# Tuning an antibody Fv against ribosomal protein L7ae

The starting design is an antibody Fv modelled on the 50S ribosomal protein L7ae of a Clostridiales bacterium. Its heavy chain covers a largely helical face, while the light chain reaches the neighbouring loops.

Target: MSRNEKIAAYLGFSVKSRKIVYGYESVIATGKRLYLVLCDNELAENSFKKVMRYAEIKQIPVRKMASLSDYFGGKAIKCVGLAEENLASAVVKELNKQSEVGTDE

Starting design: VH: QVQLQQSGAELAKPGASVNLSCKASGYSFTFSLIHWVKQRPGQGLEWIGYIFAQFGIVSYNQQFKDKATLTADKSSSTAYMQLSRLTYEDSSVYYCAREELSPFGIYHPLEVWGTGTTVTVSS VL: DVLMTQIPLSLPVSLGDQASISCRSSQNVQDFFGENYLEWYLQKPGQSPKLLIYKVSNIFSGVPDRFSGSGSGTDFTLKISRVEAEDLGVYYCFQSSSDTETFGSGTKLEIK

Predicted starting complex, target first:
Amino acid sequence: MSRNEKIAAYLGFSVKSRKIVYGYESVIATGKRLYLVLCDNELAENSFKKVMRYAEIKQIPVRKMASLSDYFGGKAIKCVGLAEENLASAVVKELNKQSEVGTDE
Amino acid sequence: QVQLQQSGAELAKPGASVNLSCKASGYSFTFSLIHWVKQRPGQGLEWIGYIFAQFGIVSYNQQFKDKATLTADKSSSTAYMQLSRLTYEDSSVYYCAREELSPFGIYHPLEVWGTGTTVTVSS
Amino acid sequence: DVLMTQIPLSLPVSLGDQASISCRSSQNVQDFFGENYLEWYLQKPGQSPKLLIYKVSNIFSGVPDRFSGSGSGTDFTLKISRVEAEDLGVYYCFQSSSDTETFGSGTKLEIK
Repeated sequence: MSRNEKIAAYLGFSVKSRKIVYGYESVIATGKRLYLVLCDNELAENSFKKVMRYAEIKQIPVRKMASLSDYFGGKAIKCVGLAEENLASAVVKELNKQSEVGTDE
Repeated sequence: QVQLQQSGAELAKPGASVNLSCKASGYSFTFSLIHWVKQRPGQGLEWIGYIFAQFGIVSYNQQFKDKATLTADKSSSTAYMQLSRLTYEDSSVYYCAREELSPFGIYHPLEVWGTGTTVTVSS
Repeated sequence: DVLMTQIPLSLPVSLGDQASISCRSSQNVQDFFGENYLEWYLQKPGQSPKLLIYKVSNIFSGVPDRFSGSGSGTDFTLKISRVEAEDLGVYYCFQSSSDTETFGSGTKLEIK
């Protein structure tokens, strides 16, 4: 499976298992323990600042990614929090992979 | 050709435990959920729970959480269910079934089923 | 917990009849996005259950198009336009869109 297909599977299972919080307002207000916050690159700057402040206080990693809403059937989802540690770590691992096609990064 | 091979029939006494196995072939075990389902003779289907084999993450029907324990062994592509403190009410056929975690929203939940393992609890 | 009730419990038919089986949930079984992950399975005598329909209305590969599914929220229906002998057995609905996963009570499709 490709990098993006693995991320889609991990996010899909997070949805099925109810180990996910949707939207930046819910993420910063949740009582659930979060292990990763994902933000769409196009999340509004004020919303992202609020997420970053929340994540700094809670010591939760934040990652930006392109087209986050595509993983949720095109719903307007620009931010999610993952509430299962293994799934969160697996997503971070896939996001950290680099291209080997010879272009400088 | 793609199958879930379940272990053979079990005969056990009340109070004992049994381990049932479900071996997968011909697909990625790690990106699958293995579900377990109980069916008493002449009765309907009861969902027990599933395991996500990649990380051993489980979900249980509340009625079975003190009865069943789900595990998986990635190296042998085998899922297991232990039934504990057996009673006569645990006498049933137990099925395993696979849900594939499909990328990009393609979803075929319980498309592959094992043939079932009969557990008989008697004194 | 979500209770899934099927009506009727037994449906006697003649071959070639139209058949309709109802599945009702005790709670709305939509996920956060409003999707209903409701499936229909057929268990023929002496066999494991087999998937017919997923996500309410999608016919699984290899299943004849005489099967159709519809519904939303708490009420779901499986229809068979012309019953054939191979369609006889027990039909179960199954939901996985809420916190629990639940089979319906079952509907036996049998010859009059």

Binder residues carry H: or L:, target residues have no prefix, and numbering is sequential along each chain. H:L33, H:Y50, H:F52, H:I57 and H:L101 surround F13. H:E99 and L:E101 form salt bridges with K16, as L:D99 does with R18, and L:F32 and L:F33 meet Y22.

All structures and binding outcomes here are computer predictions, not measurements. Each mutant is built on and compared with the baseline, the best design so far.

## The N-terminal helix and its flanks

H:F31Y/H:I106Y is expected to enhance affinity and becomes the baseline. H:Y31 keeps the phenylalanine's contacts with M1, K6, A9 and Y10, while H:Y106 reaches G73 from a position that had no steady partner. H:Q54 also gains a hydrogen bond to Y10. Either tyrosine could be responsible.

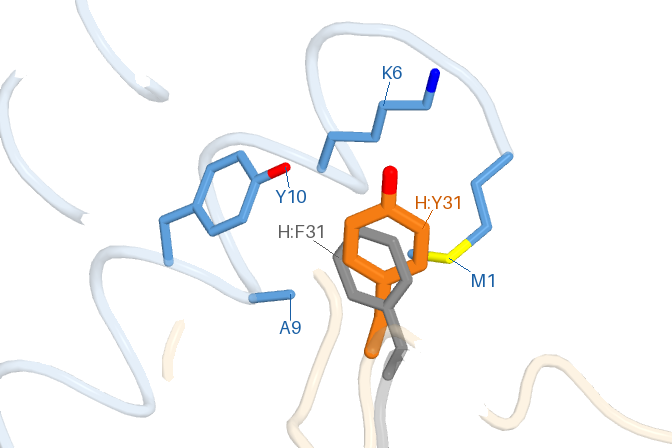
H:F31Y beside M1, K6, A9 and Y10, with the old side chain gray, the new one orange and target residues blue. Here and below, any dashes link polar atoms that lie close in one sampled model; the description keeps to bonds found in a majority of the models.

With H:Y31K/H:F52L/H:F104I/L:S98I, predicted binding is sharply reduced. H:K31 only grazes M1, H:L52 keeps F13 but loses Y10, and the L:E35 salt bridge to K75 disappears. H:I104 gains G12, V15 and F72, and L:I98 a backbone hydrogen bond to R18, but these apparently cannot offset the lost aromatic packing.

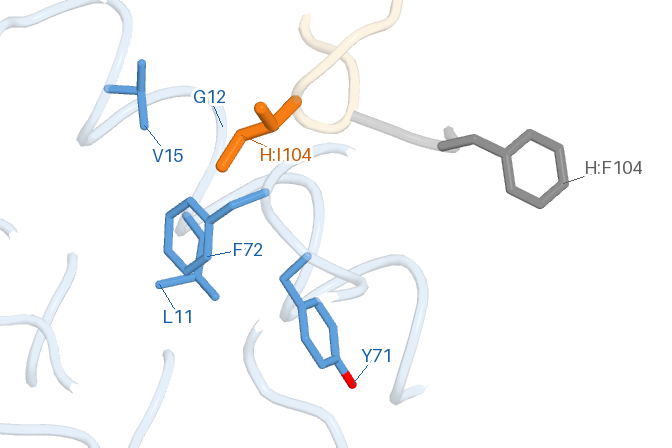
H:F104I near L11, G12, V15, Y71 and F72, with the old binder overlaid on the new pose.

H:L101M/H:S102A/L:S97L improves predicted binding and is carried forward. H:M101 adds G12 to the leucine's A9 and F13 contacts, while H:A102 has no steady partner and L:L97 loses the backbone hydrogen bond to R18. The flexible methionine may fit the small helix residues better, though it is not tested alone.

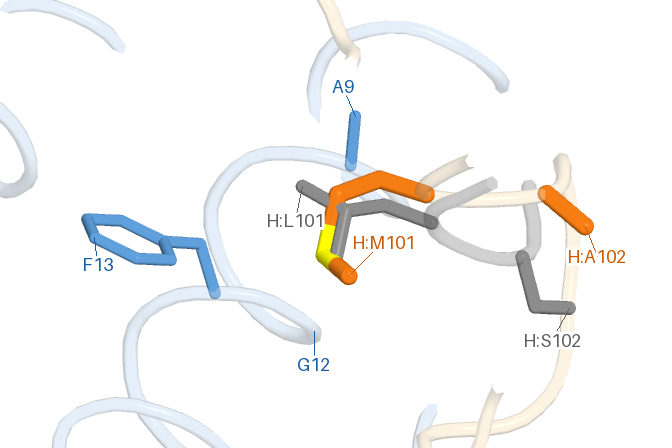
H:L101M and H:S102A with A9, G12 and F13.

## Around F13 and K16

H:L33D/H:Y50H/H:F104K/L:S96W is expected to reduce affinity greatly. H:L33 and H:Y50 each touched both F13 and K16, whereas H:D33 keeps only F13 and H:H50 only K16. H:K104 finds no partner. L:W96 gains V15, K16 and a backbone hydrogen bond to R18, but the L:E101 salt bridge to K16 breaks. That break and the more polar surroundings of F13 are plausible costs.

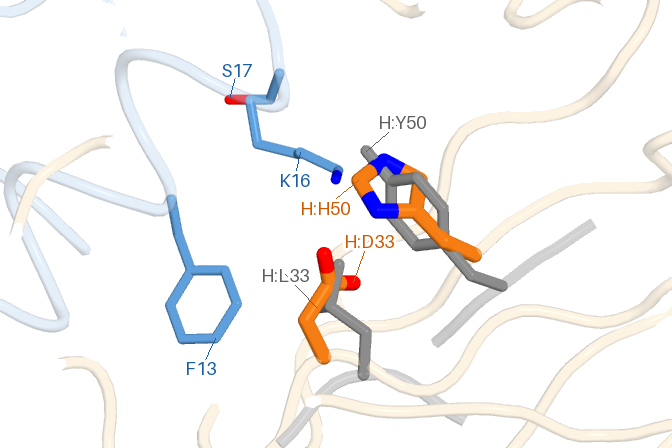
H:Y50H and H:L33D with F13, K16 and S17.

For H:Y50E/H:F55P/H:F104H/L:D99S, predicted binding is also much reduced. H:E50 trades contact with F13 for a salt bridge to K16, against which H:L33 and H:E99 no longer pack. H:P55 loses A90, H:H104 gains a backbone hydrogen bond to G73, and L:S99 still only brushes R18. The extra charge pair seems a poor exchange for nonpolar cover.

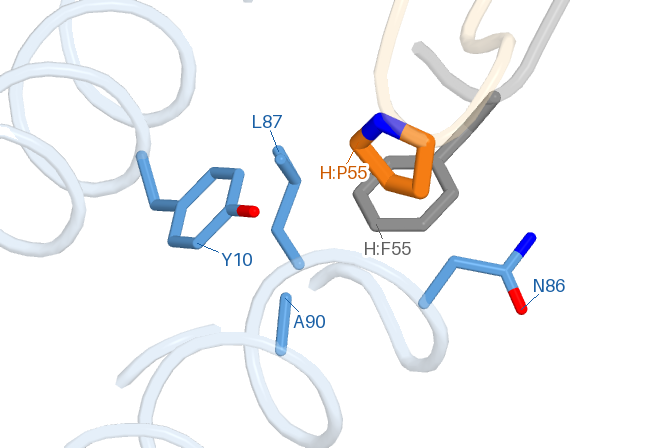
H:F55P with Y10, N86, L87 and A90.

## The patch around Y22, F72 and K75

H:L33V/L:F33L reduces predicted binding. H:V33 retains F13 and K16, and L:L33 keeps Y22, K75 and I77 while adding F72 and a backbone hydrogen bond to K75. Apart from H:F52 losing Y10, the contacts offer little explanation.

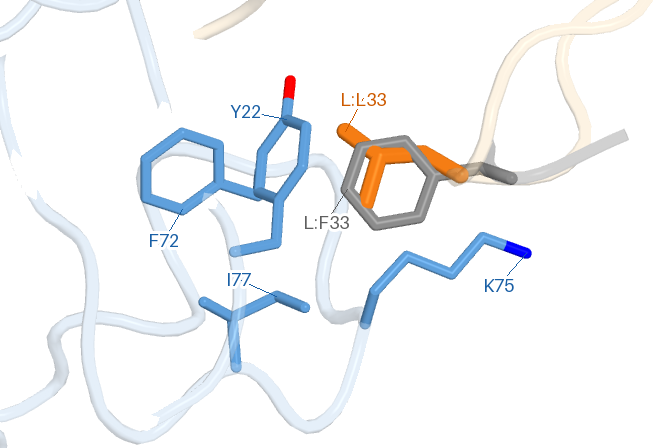
L:F33L with Y22, F72, K75 and I77.

H:Y31N/H:Y106F/L:F32N/L:L97I is expected to reduce affinity severely. The complex cannot be placed with confidence, so its contacts are unknown. Removing the rings that met the N-terminal helix and Y22 may weaken two separate footholds at once.

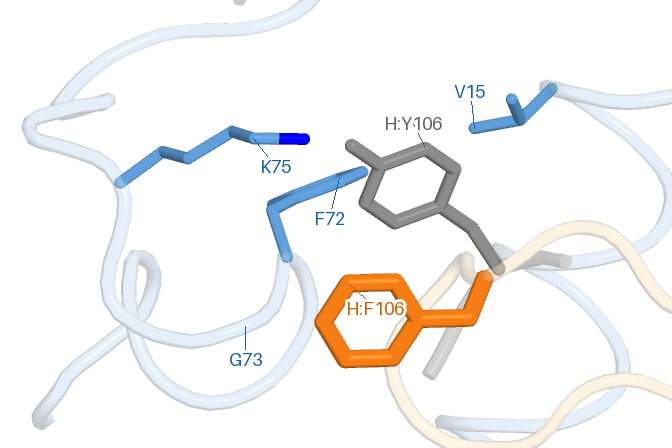
H:Y106F with V15, F72, G73 and K75.

Predicted binding is reduced by L:F33N/L:L97F. L:N33 keeps K75 and hydrogen bonds to the F72 backbone, but gives up Y22 and I77. L:F97 engages R18 more closely, and L:F32 picks up F72 and I77. A small amide probably suits this hydrophobic patch less well than a ring.

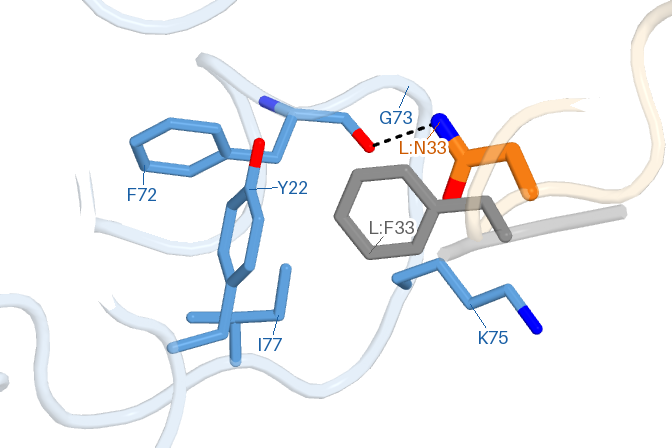
L:F33N with Y22, F72, G73, K75 and I77.

H:F104S/H:Y106H/L:F32Y/L:F33A likewise lowers expected affinity. H:S104 has no steady contact, H:H106 loses the tyrosine's hold on V15 and F72, and L:A33 retains only K75. L:Y32 still meets Y22. The smaller side chains likely leave nonpolar surface uncovered.

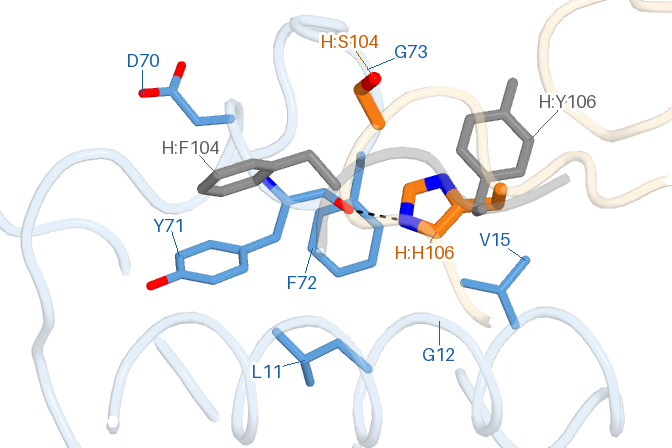
H:Y106H and H:F104S near L11, G12, V15, D70, Y71, F72 and G73.

## The L87 edge and the CDR-H3 tip

With H:F55L/H:E99T/L:F32T, predicted binding is essentially unchanged, and the baseline stays. H:L55 keeps Y10, L87 and A90, dropping N86. Neither threonine makes steady contact, so the H:E99 salt bridge to K16 and the L:F32 contact with Y22 look dispensable here, unless the leucine masks their loss.

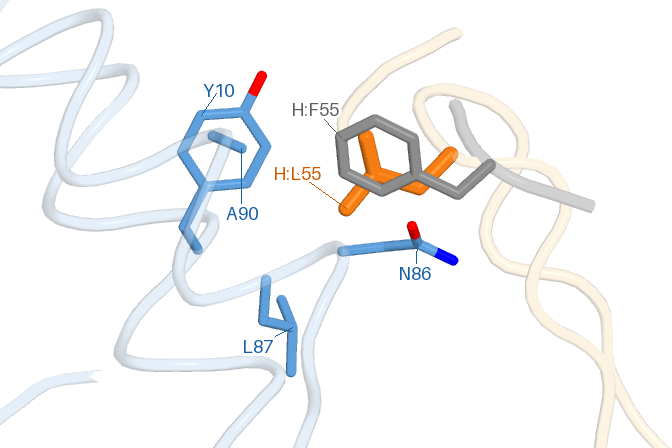
H:F55L with Y10, N86, L87 and A90.

H:F55L/H:F104P/L:E35D/L:Y37R is expected to enhance affinity and becomes the new baseline. Where H:F104 only skimmed A8 and D70, H:P104 nestles against L11, G12, V15, Y71 and F72. H:L55 behaves as before, and H:Y31 gains a hydrogen bond to Y10. L:D35 loses a faint K75 contact, and L:R37 puts a like charge near K16. The compact, rigid proline is the likeliest source of the gain, although it is not isolated.

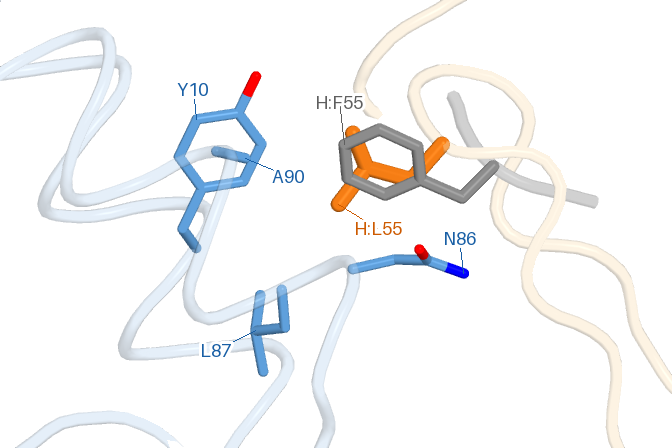
H:F55L in this mutant, beside Y10, N86, L87 and A90.

H:P104R/L:F32R reduces predicted binding. H:R104 loses all the proline's contacts. L:R32 keeps Y22 but loses K75 and I77, including a backbone hydrogen bond to K75, all of which L:F32 reaches in this baseline. Long cationic side chains seem ill suited to a nonpolar hollow or to a neighbouring lysine.

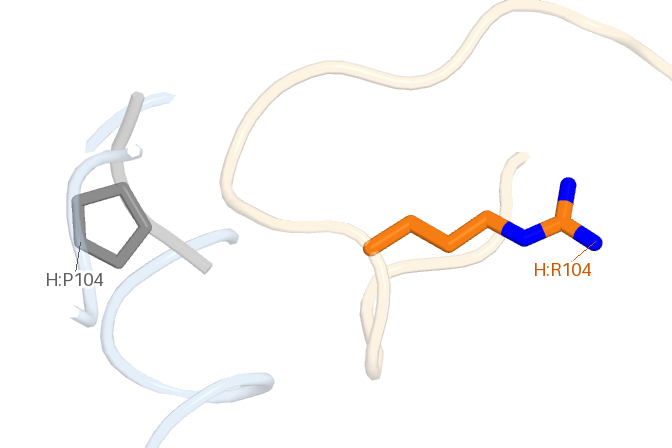
H:P104R, with the old binder overlaid on the new pose and no target residue close enough to draw.

## Y10 and the aromatic contacts

H:Y31W/H:Y50L/H:F52Y/H:P104M brings a large drop in expected affinity. H:W31 covers the same residues without the Y10 hydrogen bond, H:L50 loses K16, and H:Y52 keeps Y10 and F13. H:M104 lies against D70, outside the hollow, suggesting that hydrophobicity alone does not secure that site.

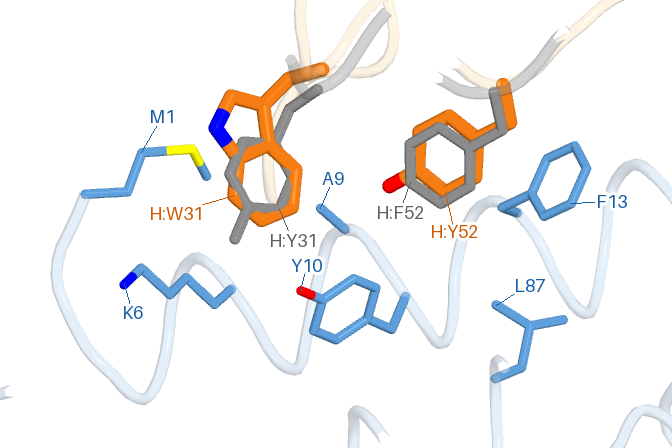
H:Y31W and H:F52Y with M1, K6, A9, Y10, F13 and L87.

Predicted binding is strongly reduced for H:Y31D/H:E99Y/H:M101S/H:P104N. H:D31 retains only M1, and the three new CDR-H3 residues make no steady contacts. Much of the grip on the helix goes together with a K16 salt bridge, so no single substitution can be blamed.

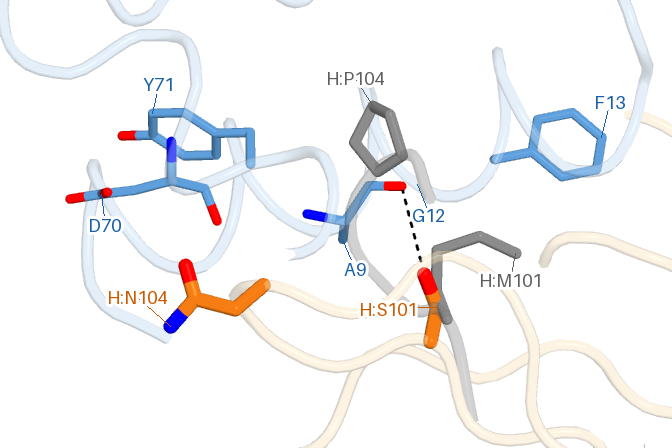
H:P104N and H:M101S near A9, G12, F13, D70 and Y71, with the old binder overlaid on the new pose.

H:Y31L/H:I57T/H:P103M/L:F32Y is expected to reduce affinity. H:L31 gains E5 but loses Y10, H:T57 loses E84 and N86, and L:Y32 keeps only Y22. H:M103 merely brushes A8, and H:P104 slips off L11 and G12 even as H:Y106 gains contacts. The neighbouring proline may help seat the loop tip.

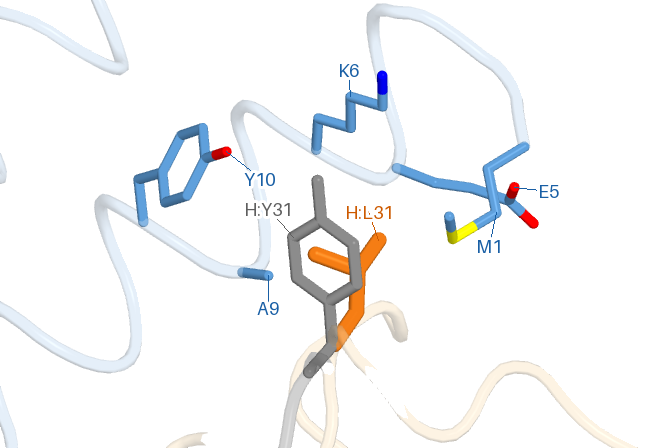
H:Y31L with M1, E5, K6, A9 and Y10.

With H:F52Y/L:F33L, predicted binding is reduced. H:Y52 still touches Y10 and F13, but L:L33 loses V15 and H:M101 loses A9. The contact changes are small, yet every mutant replacing either phenylalanine fares worse, hinting that both fit well.

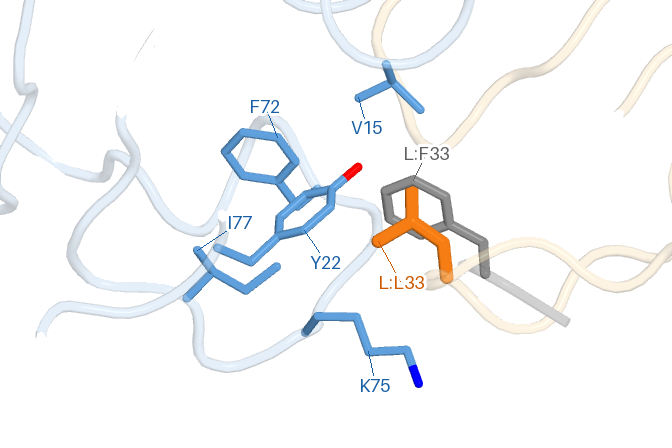
L:F33L with V15, Y22, F72, K75 and I77.

## What the target favors

The best design combines H:F31Y/H:F55L/H:L101M/H:S102A/H:F104P/H:I106Y with L:E35D/L:Y37R/L:S97L. Its predicted binding is far better than at the start, and its interface is modelled confidently.

Final design: VH: QVQLQQSGAELAKPGASVNLSCKASGYSFTYSLIHWVKQRPGQGLEWIGYIFAQLGIVSYNQQFKDKATLTADKSSSTAYMQLSRLTYEDSSVYYCAREEMAPPGYYHPLEVWGTGTTVTVSS VL: DVLMTQIPLSLPVSLGDQASISCRSSQNVQDFFGDNRLEWYLQKPGQSPKLLIYKVSNIFSGVPDRFSGSGSGTDFTLKISRVEAEDLGVYYCFQSLSDTETFGSGTKLEIK

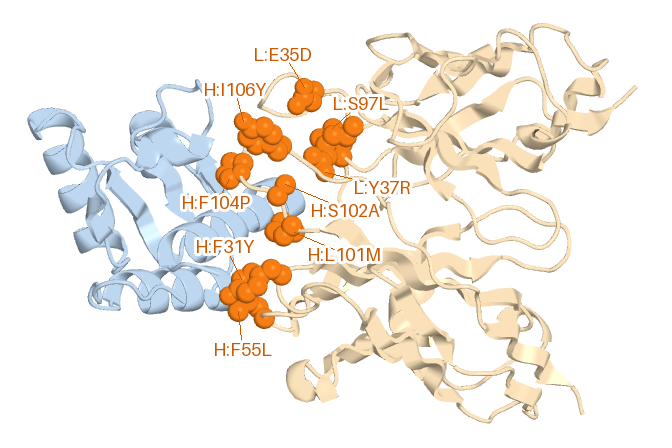
The final complex, with the target pale blue, the binder pale orange and side chains that differ from the start as orange spheres.

The predictions favor close nonpolar cover of the N-terminal helix: tyrosine at H:31 against Y10, and H:L33, H:Y50, H:F52, H:I57 and H:M101 around F13. They favor proline at H:104 in the hollow lined by L11, G12, V15, Y71 and F72, with H:P103 alongside. Leucine appears sufficient at H:55 beside L87, while phenylalanines at L:32 and L:33 suit the patch around Y22, F72 and K75.

Acidic partners for K16 and R18 remain at H:E99, L:E101 and L:D99, though H:E99 can be lost in one combination without a net predicted cost. The predictions argue against charged or small polar residues at the packing positions, and against trading nonpolar contact for an extra salt bridge or hydrogen bond. Since every mutant changes several residues, these preferences are inferences from combinations.